The binder covered a surface of short strands and adjoining loops on the polymer-forming cytoskeletal protein of Acinetobacter baumannii. This surface combined acidic side chains, serines and threonines with exposed valines and a leucine. All structures and outcomes described here are computed predictions and have not been verified by experiment.

Target sequence: MIQRFLKLFNRKPSEIKINGKSYHGSNVVIQDDGIFIDGGCVQGLSPKIEVVINGDCDSVDTTSGNVRIEGNVGDISTVSGNVTCGDVTGDIETVTGDVRARVIKGDIETLSGDVTTR

Starting sequence of the 92-residue minibinder: SMSLLDKIRLLMREMMKQIAQANVKSPESLAKVLAPFKDALKEVVAESGQVSEETARKLEELLAQIDNPSESTIDLIYEISDAAEKEAEANQ

The two are predicted to dock like this:
Amino acid sequence: MIQRFLKLFNRKPSEIKINGKSYHGSNVVIQDDGIFIDGGCVQGLSPKIEVVINGDCDSVDTTSGNVRIEGNVGDISTVSGNVTCGDVTGDIETVTGDVRARVIKGDIETLSGDVTTR
Amino acid sequence: SMSLLDKIRLLMREMMKQIAQANVKSPESLAKVLAPFKDALKEVVAESGQVSEETARKLEELLAQIDNPSESTIDLIYEISDAAEKEAEANQ
């Protein structure tokens, strides 16, 4: 219980650039019908989605959109999108998407995607 | 490396998550949600390992439906997921 409280206290939104347009939030979901930040839709469909997060974030969940996180991230889930980030403090799940991280502290589950460290 | 059973559990979990997140409302939208999983499903169906014949047969059935799915395809995904989770618990 104390860790949930401390997580809420330490939550700091980061700048999120989606195809060059700036937003703020901590949780990014990229789906075929839209991009959602903290549960709110911020963009509709796009033929190519590039997301850059300037700072830390709590989670990234992408189907096929690629995400670059300049800071650290909690949980990563991807189907076929590629994710590049700093340290991963949570878990990684990927089907075919690749994840490149600095340090991975949690569990890694991958079907055929590459999870590598730098 | 993951066992075949663990790969099946991961694949079904991700399919169910994407179905829920996409708020699927039509067979066409379901097909779009499932399309990214087709290659992974082919790999799982082709891999030999310790999984029941029933689970293997259901996976083949899912692969046959993945390009033209229906609401019963969702039921099949949940059935496979439930069976794989129970097999994993029994193996502990």

In the starting model, binder helix 1 ran across the target's acidic strand residues D61, E93 and E109, while helix 2 met the target's loop residues V79, V95 and L111. Each variant carried one substitution in the binder and was compared with the parent, meaning the best design up to that point.

## L10V

L10V, in helix 1, was modeled and appeared to impair binding. Leucine had rested against target E93, E109, T110 and L111, whereas the valine variant could not be placed reliably on the target. Valine is shorter and less suited to a helix, and either property may have contributed.

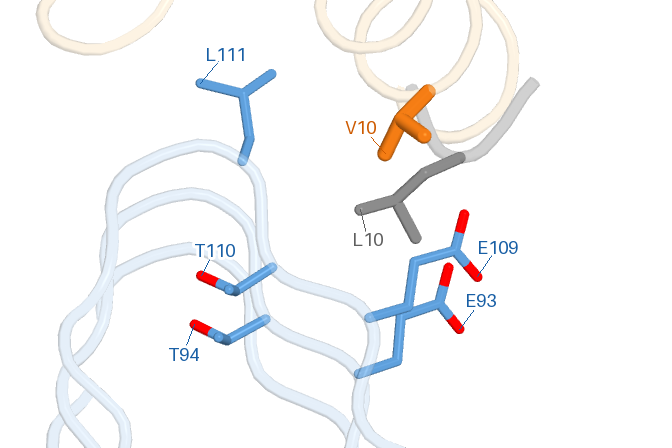
L10V near target E93, E109, T110 and L111, with the old side chain in gray, the new one in orange and target residues in blue. Throughout, dashed lines are the polar contacts of just the one model drawn; the discussion ignores those that don't recur across predictions.

## L10F

The L10F variant was predicted to perform on par with the parent. The ring kept contact with target E109 and L111 and exchanged E93 and T110 for T94 and V95. Binder E43 gained a hydrogen bond to target S112, while binder Q21 lost one to target D61. The site apparently accepted another large hydrophobic residue without net benefit, and leucine was retained.

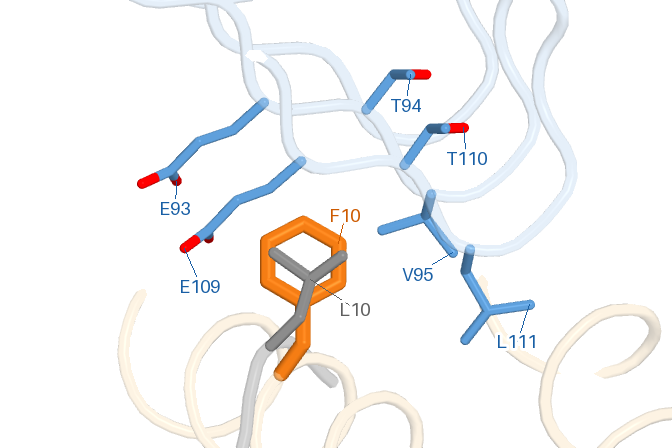
L10F beside target E93, T94, V95, E109, T110 and L111.

## A40L

A40L, in helix 2, lowered the predicted affinity. Alanine had touched target L111 with only a methyl group, and with leucine no dependable binding arrangement emerged. The helix probably lay too close to the target to admit the extra bulk.

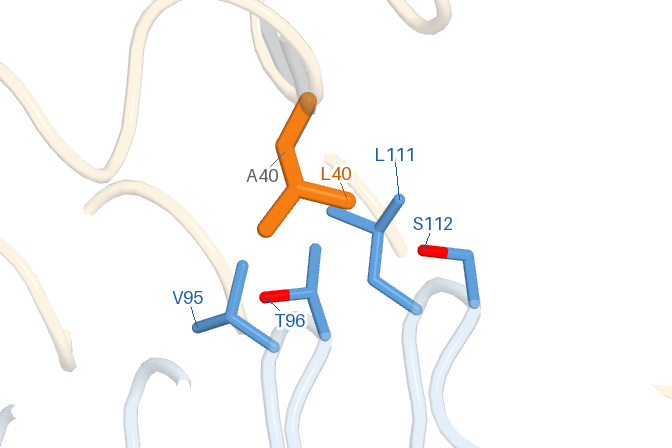
A40L near target V95, T96, L111 and S112, with the variant laid onto the parent's pose.

## F37Y

With F37Y, the modeled complex appeared less stable than the parent's. The phenylalanine, in helix 2, had lain against target V79 and V95, but the tyrosine variant's placement was uncertain. Burying a hydroxyl costs energy unless it finds a hydrogen-bond partner, which valine side chains cannot provide, and this may explain the decline.

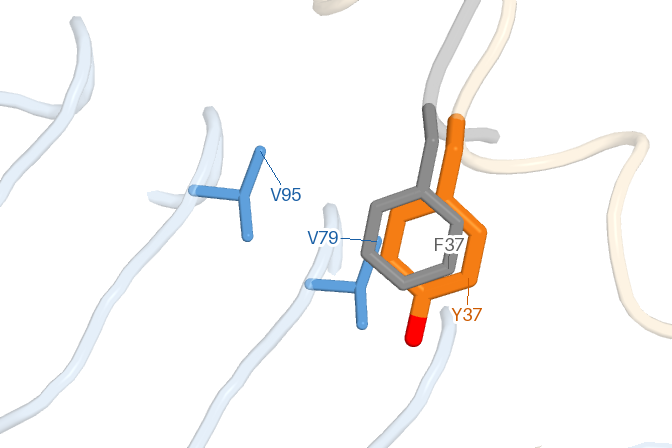
F37Y next to target V79 and V95.

## L10N

L10N counted as a loss for predicted binding. Leucine's contacts with target E93, E109, T110 and L111 gave way to a complex with no well-defined geometry. Together with the valine and phenylalanine results, this suggested that the position needed both reach and nonpolar surface, and asparagine offers little of the latter.

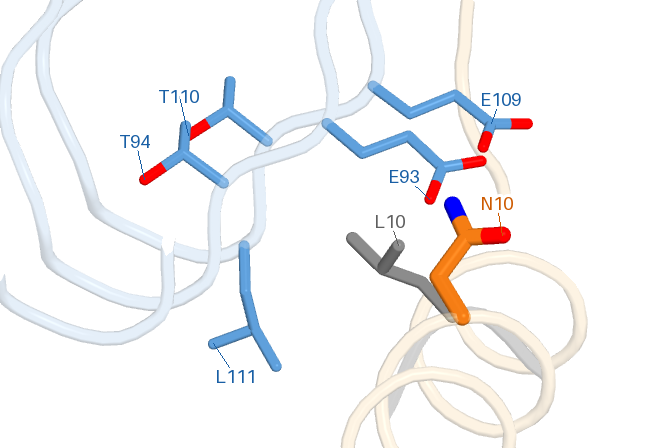
L10N near target E93, E109, T110 and L111, with the variant superimposed on the parent's pose.

## Q21R

When modeled, Q21R in helix 1 appeared to enhance binding. Glutamine had formed hydrogen bonds with target Q31 and D61. Arginine lay along Q31 and formed a salt bridge with D61, and binder E43 gained a hydrogen bond to target S112. Pairing a positive charge with the aspartate was the likeliest source of the improvement. This variant became the parent.

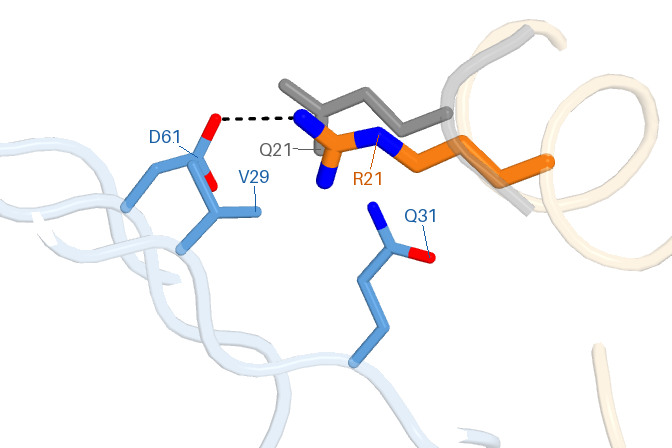
Q21R beside target V29, Q31 and D61.

## K42E

Against the target, the K42E variant was computed to perform about as well as the parent. Neither side chain at this helix 2 position made lasting contact with the target, which probably explains why even a charge reversal mattered little. Lysine was kept.

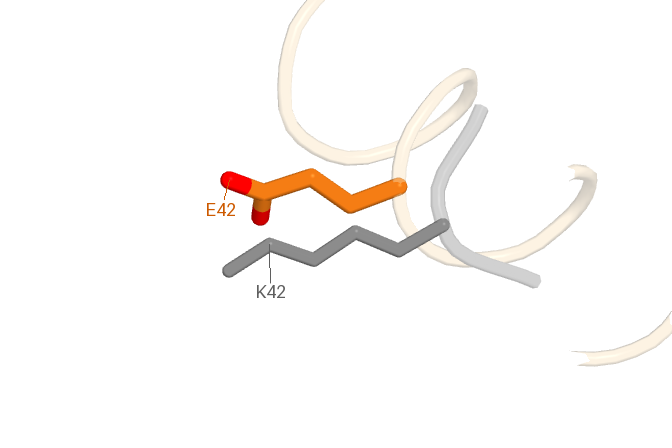
K42E, with no target residue close enough to be drawn.

## Q18M

Q18M, in helix 1, reduced the expected affinity. In the parent, glutamine only grazed target T63 and V79. Methionine settled against T63, and the hydrogen bond from binder E43 to target S112 disappeared. A polar side chain may suit the neighboring threonine better, since glutamine had hydrogen bonded to it in the starting model, but the local contacts did not clearly explain the result.

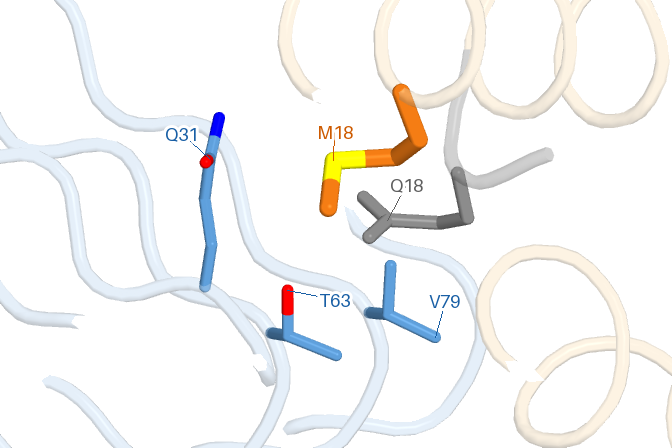
Q18M near target Q31, T63 and V79.

## R21E

Carrying R21E, the complex was predicted to be far less stable than the parent's. Arginine had contacted target Q31 and paired with D61, whereas the glutamate variant found no convincing position on the target. Repulsion from D61 was the probable cause, consistent with the order seen here: positive above neutral, and neutral above negative.

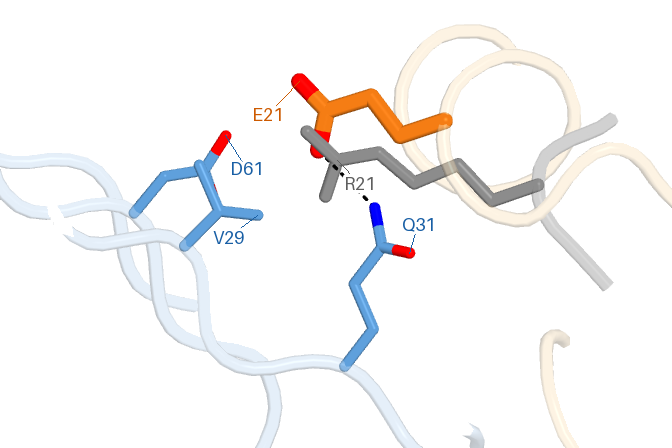
R21E beside target V29, Q31 and D61.

## A40G

A40G was a gain for predicted binding. Alanine had pressed against target L111, while glycine only brushed V95, T96 and L111. Nearby, binder P36 came into contact with target V79. Glycine usually destabilizes a helix, but removing the methyl group may have let helix 2 sit closer to the target, in keeping with the poorer result for leucine. The new parent carried Q21R and A40G.

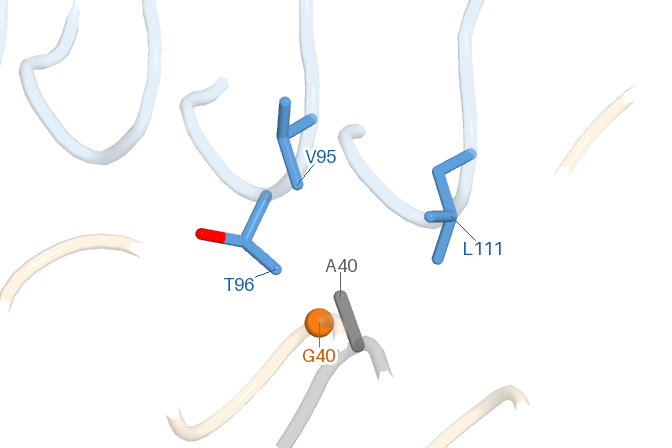
A40G facing target V95, T96 and L111.

## K7M

In the model, K7M in helix 1 appeared to impair binding severely. Lysine had lain against target L111, and the methionine variant yielded no trustworthy complex. That contact did not explain the outcome, because methionine should also suit a leucine. Losing a positive charge near an acidic surface was one possible cause.

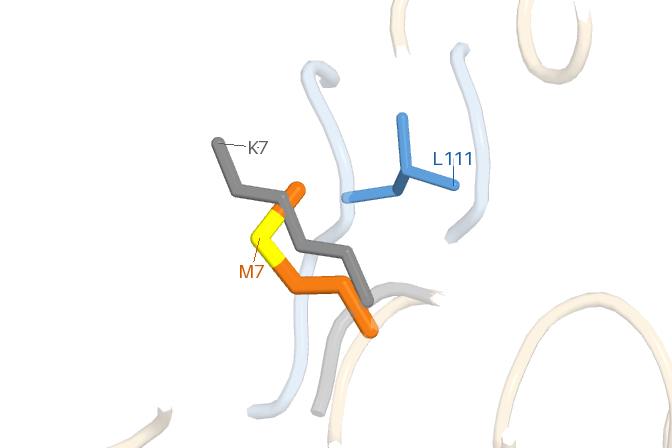
K7M near target L111, with the variant laid onto the parent's pose.

## L4I

The L4I variant performed much like the parent in predicted binding. Neither residue at this helix 1 position engaged the target steadily. The hydrogen bond from binder K17 to target S77 was lost, with no evident overall cost. Leucine remained in place.

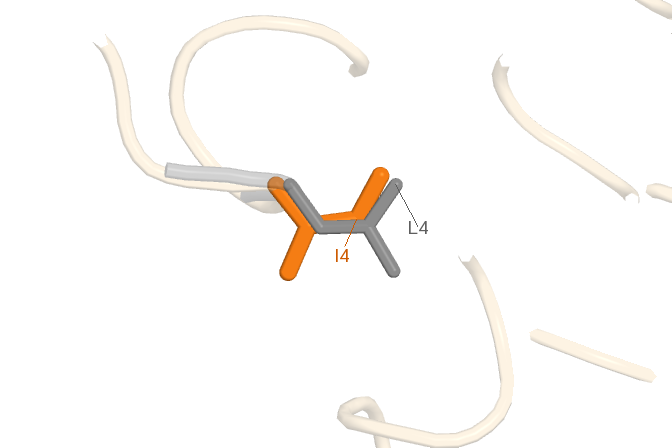
L4I, with no target residue near enough to be shown.

## V44L

V44L, in helix 2, lowered the computed affinity. Both valine and leucine contacted target L111, and binder L11 gained a contact with target V95. The contacts therefore gave no clear reason for the decline, although the longer side chain may have fitted less comfortably against L111.

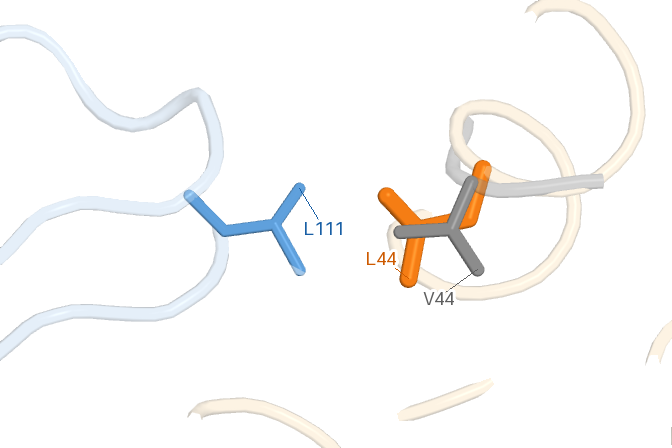
V44L next to target L111.

## G40I

With G40I, the predicted complex appeared much less stable than the parent's. Glycine had made light contact with target V95, T96 and L111, and the isoleucine variant could not be positioned with confidence. Glycine had outperformed alanine, and both bulky replacements had fared poorly, so a lack of space was the simplest interpretation.

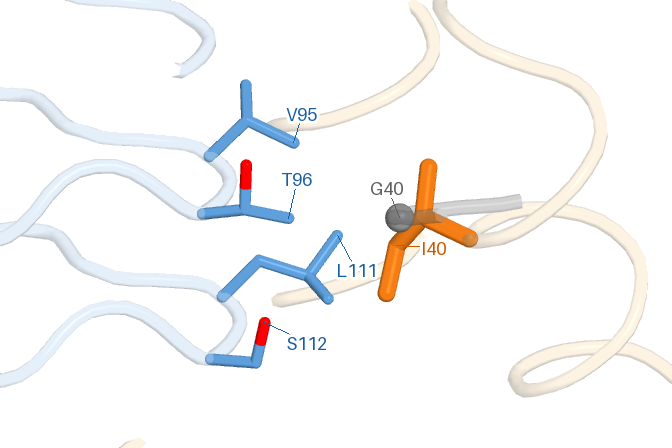
G40I facing target V95, T96, L111 and S112.

## A46K

A46K was neutral for predicted binding. Neither alanine nor lysine at this helix 2 position formed a persistent contact with the target. As at binder position 42, a change of charge away from the interface seemed to matter little, and the substitution was not carried forward.

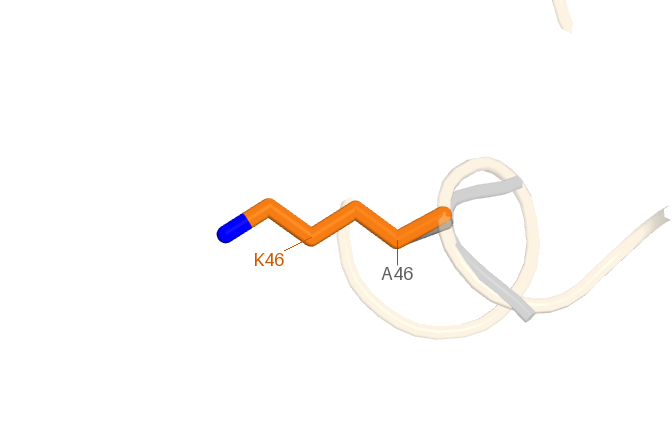
A46K, with no target residue within drawing range.

## L10R

Modeling L10R indicated a large loss of binding. In this parent, leucine lay against target E93, and the arginine variant had no reliable bound arrangement. The nearby target glutamates might have offered salt bridges, but binder R13 had paired with them from the start. The result again suggested that position 10 served as nonpolar packing.

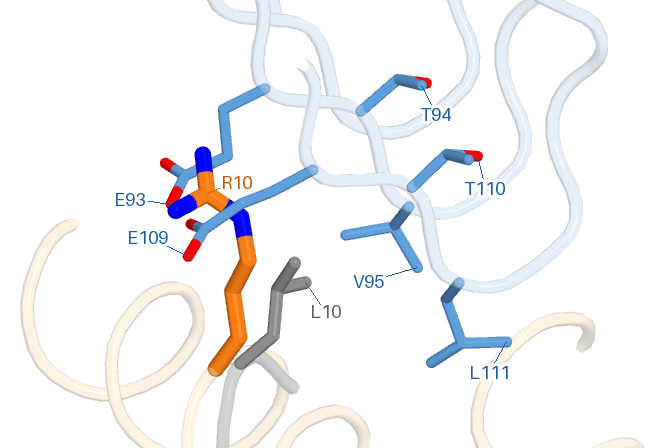
L10R near target E93, V95, E109 and L111, with the variant superimposed on the parent's pose.

## E14M

The E14M variant, altered in helix 1, was predicted to outperform the parent. Glutamate had touched target E93 and V95, placing its negative charge close to that of E93. Methionine kept both contacts and also reached target V79. Binder K17 gained a salt bridge with target E93 and binder L11 a contact with target V95, while binder L10 lost touch with E93.

Relief of repulsion and better coverage of the valines probably both helped, though this variant could not separate them. E14M joined Q21R and A40G in the parent.

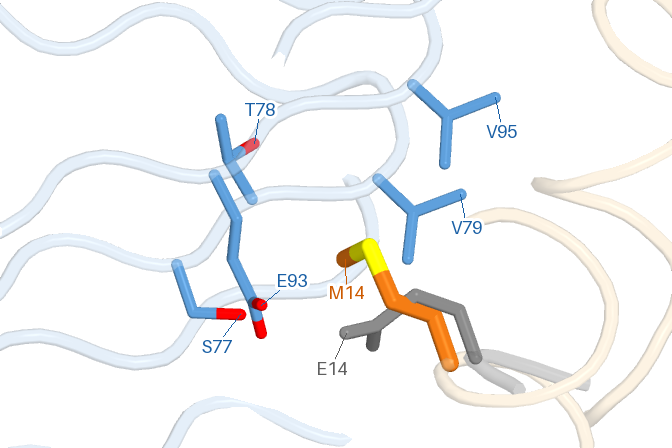
E14M beside target S77, V79, E93 and V95.

## L10D

L10D sharply lowered the predicted affinity. Leucine now lay against target E109 and T110. Aspartate lost that packing and put a negative charge near E109, and binder M2 lost its contact with target T110. Repulsion probably added to the cost of removing a large hydrophobic side chain, so leucine stayed.

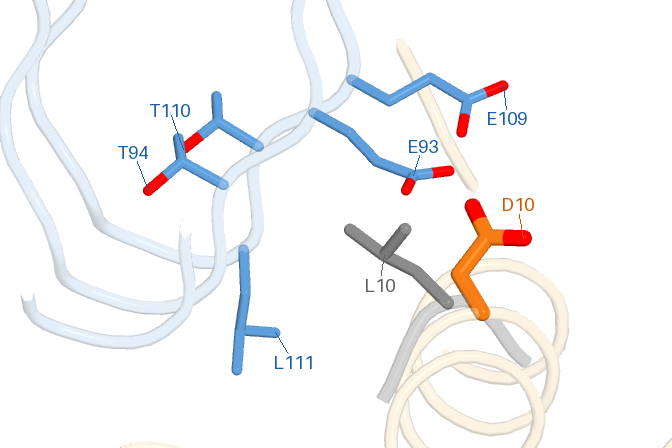
L10D near target E93, E109, T110 and L111.

## The resulting design

The best design carried E14M, Q21R and A40G. Its predicted binding was far better than that of the starting design, and its interface was modeled with confidence.

Final sequence: SMSLLDKIRLLMRMMMKQIARANVKSPESLAKVLAPFKDGLKEVVAESGQVSEETARKLEELLAQIDNPSESTIDLIYEISDAAEKEAEANQ

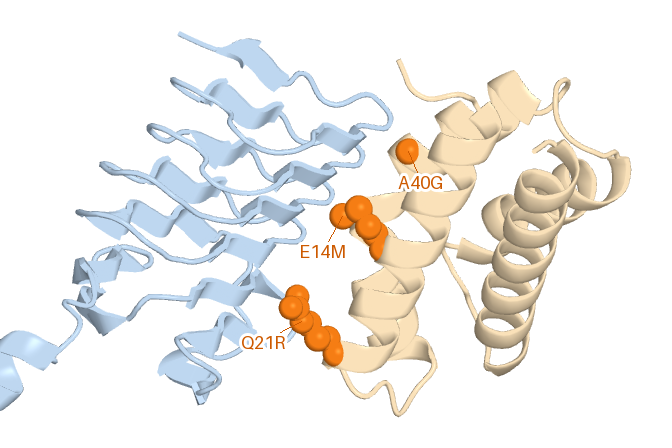
The whole final complex, with the target in pale blue, the binder in pale orange and the side chains that differ from the start as orange spheres.

The predictions favored positive charge along helix 1, facing the target's acidic residues. Binder R13 paired with target E93 and E109, K17 with D61 and E93, and R21 with D61. Of these, only position 21 was varied. Lysine was also preferred to methionine at binder position 7, and glutamine to methionine at position 18, beside target T63.

The target's V79, V95 and L111 called for closely fitted nonpolar partners, supplied by binder L11, M14, P36, F37 and V44, with binder E43 hydrogen bonding to target S112 alongside. Binder position 10 favored a large hydrophobic residue, either leucine or phenylalanine, and position 40 did best with glycine. Binder positions 4, 42 and 46, away from the interface, tolerated the substitutions tried.

The predictions argued against acidic residues at binder positions 10, 14 and 21, and against small, polar or positively charged residues at position 10. They also disfavored a hydroxyl on the ring at position 37 and added bulk at positions 40 and 44, where helix 2 met the target's loops.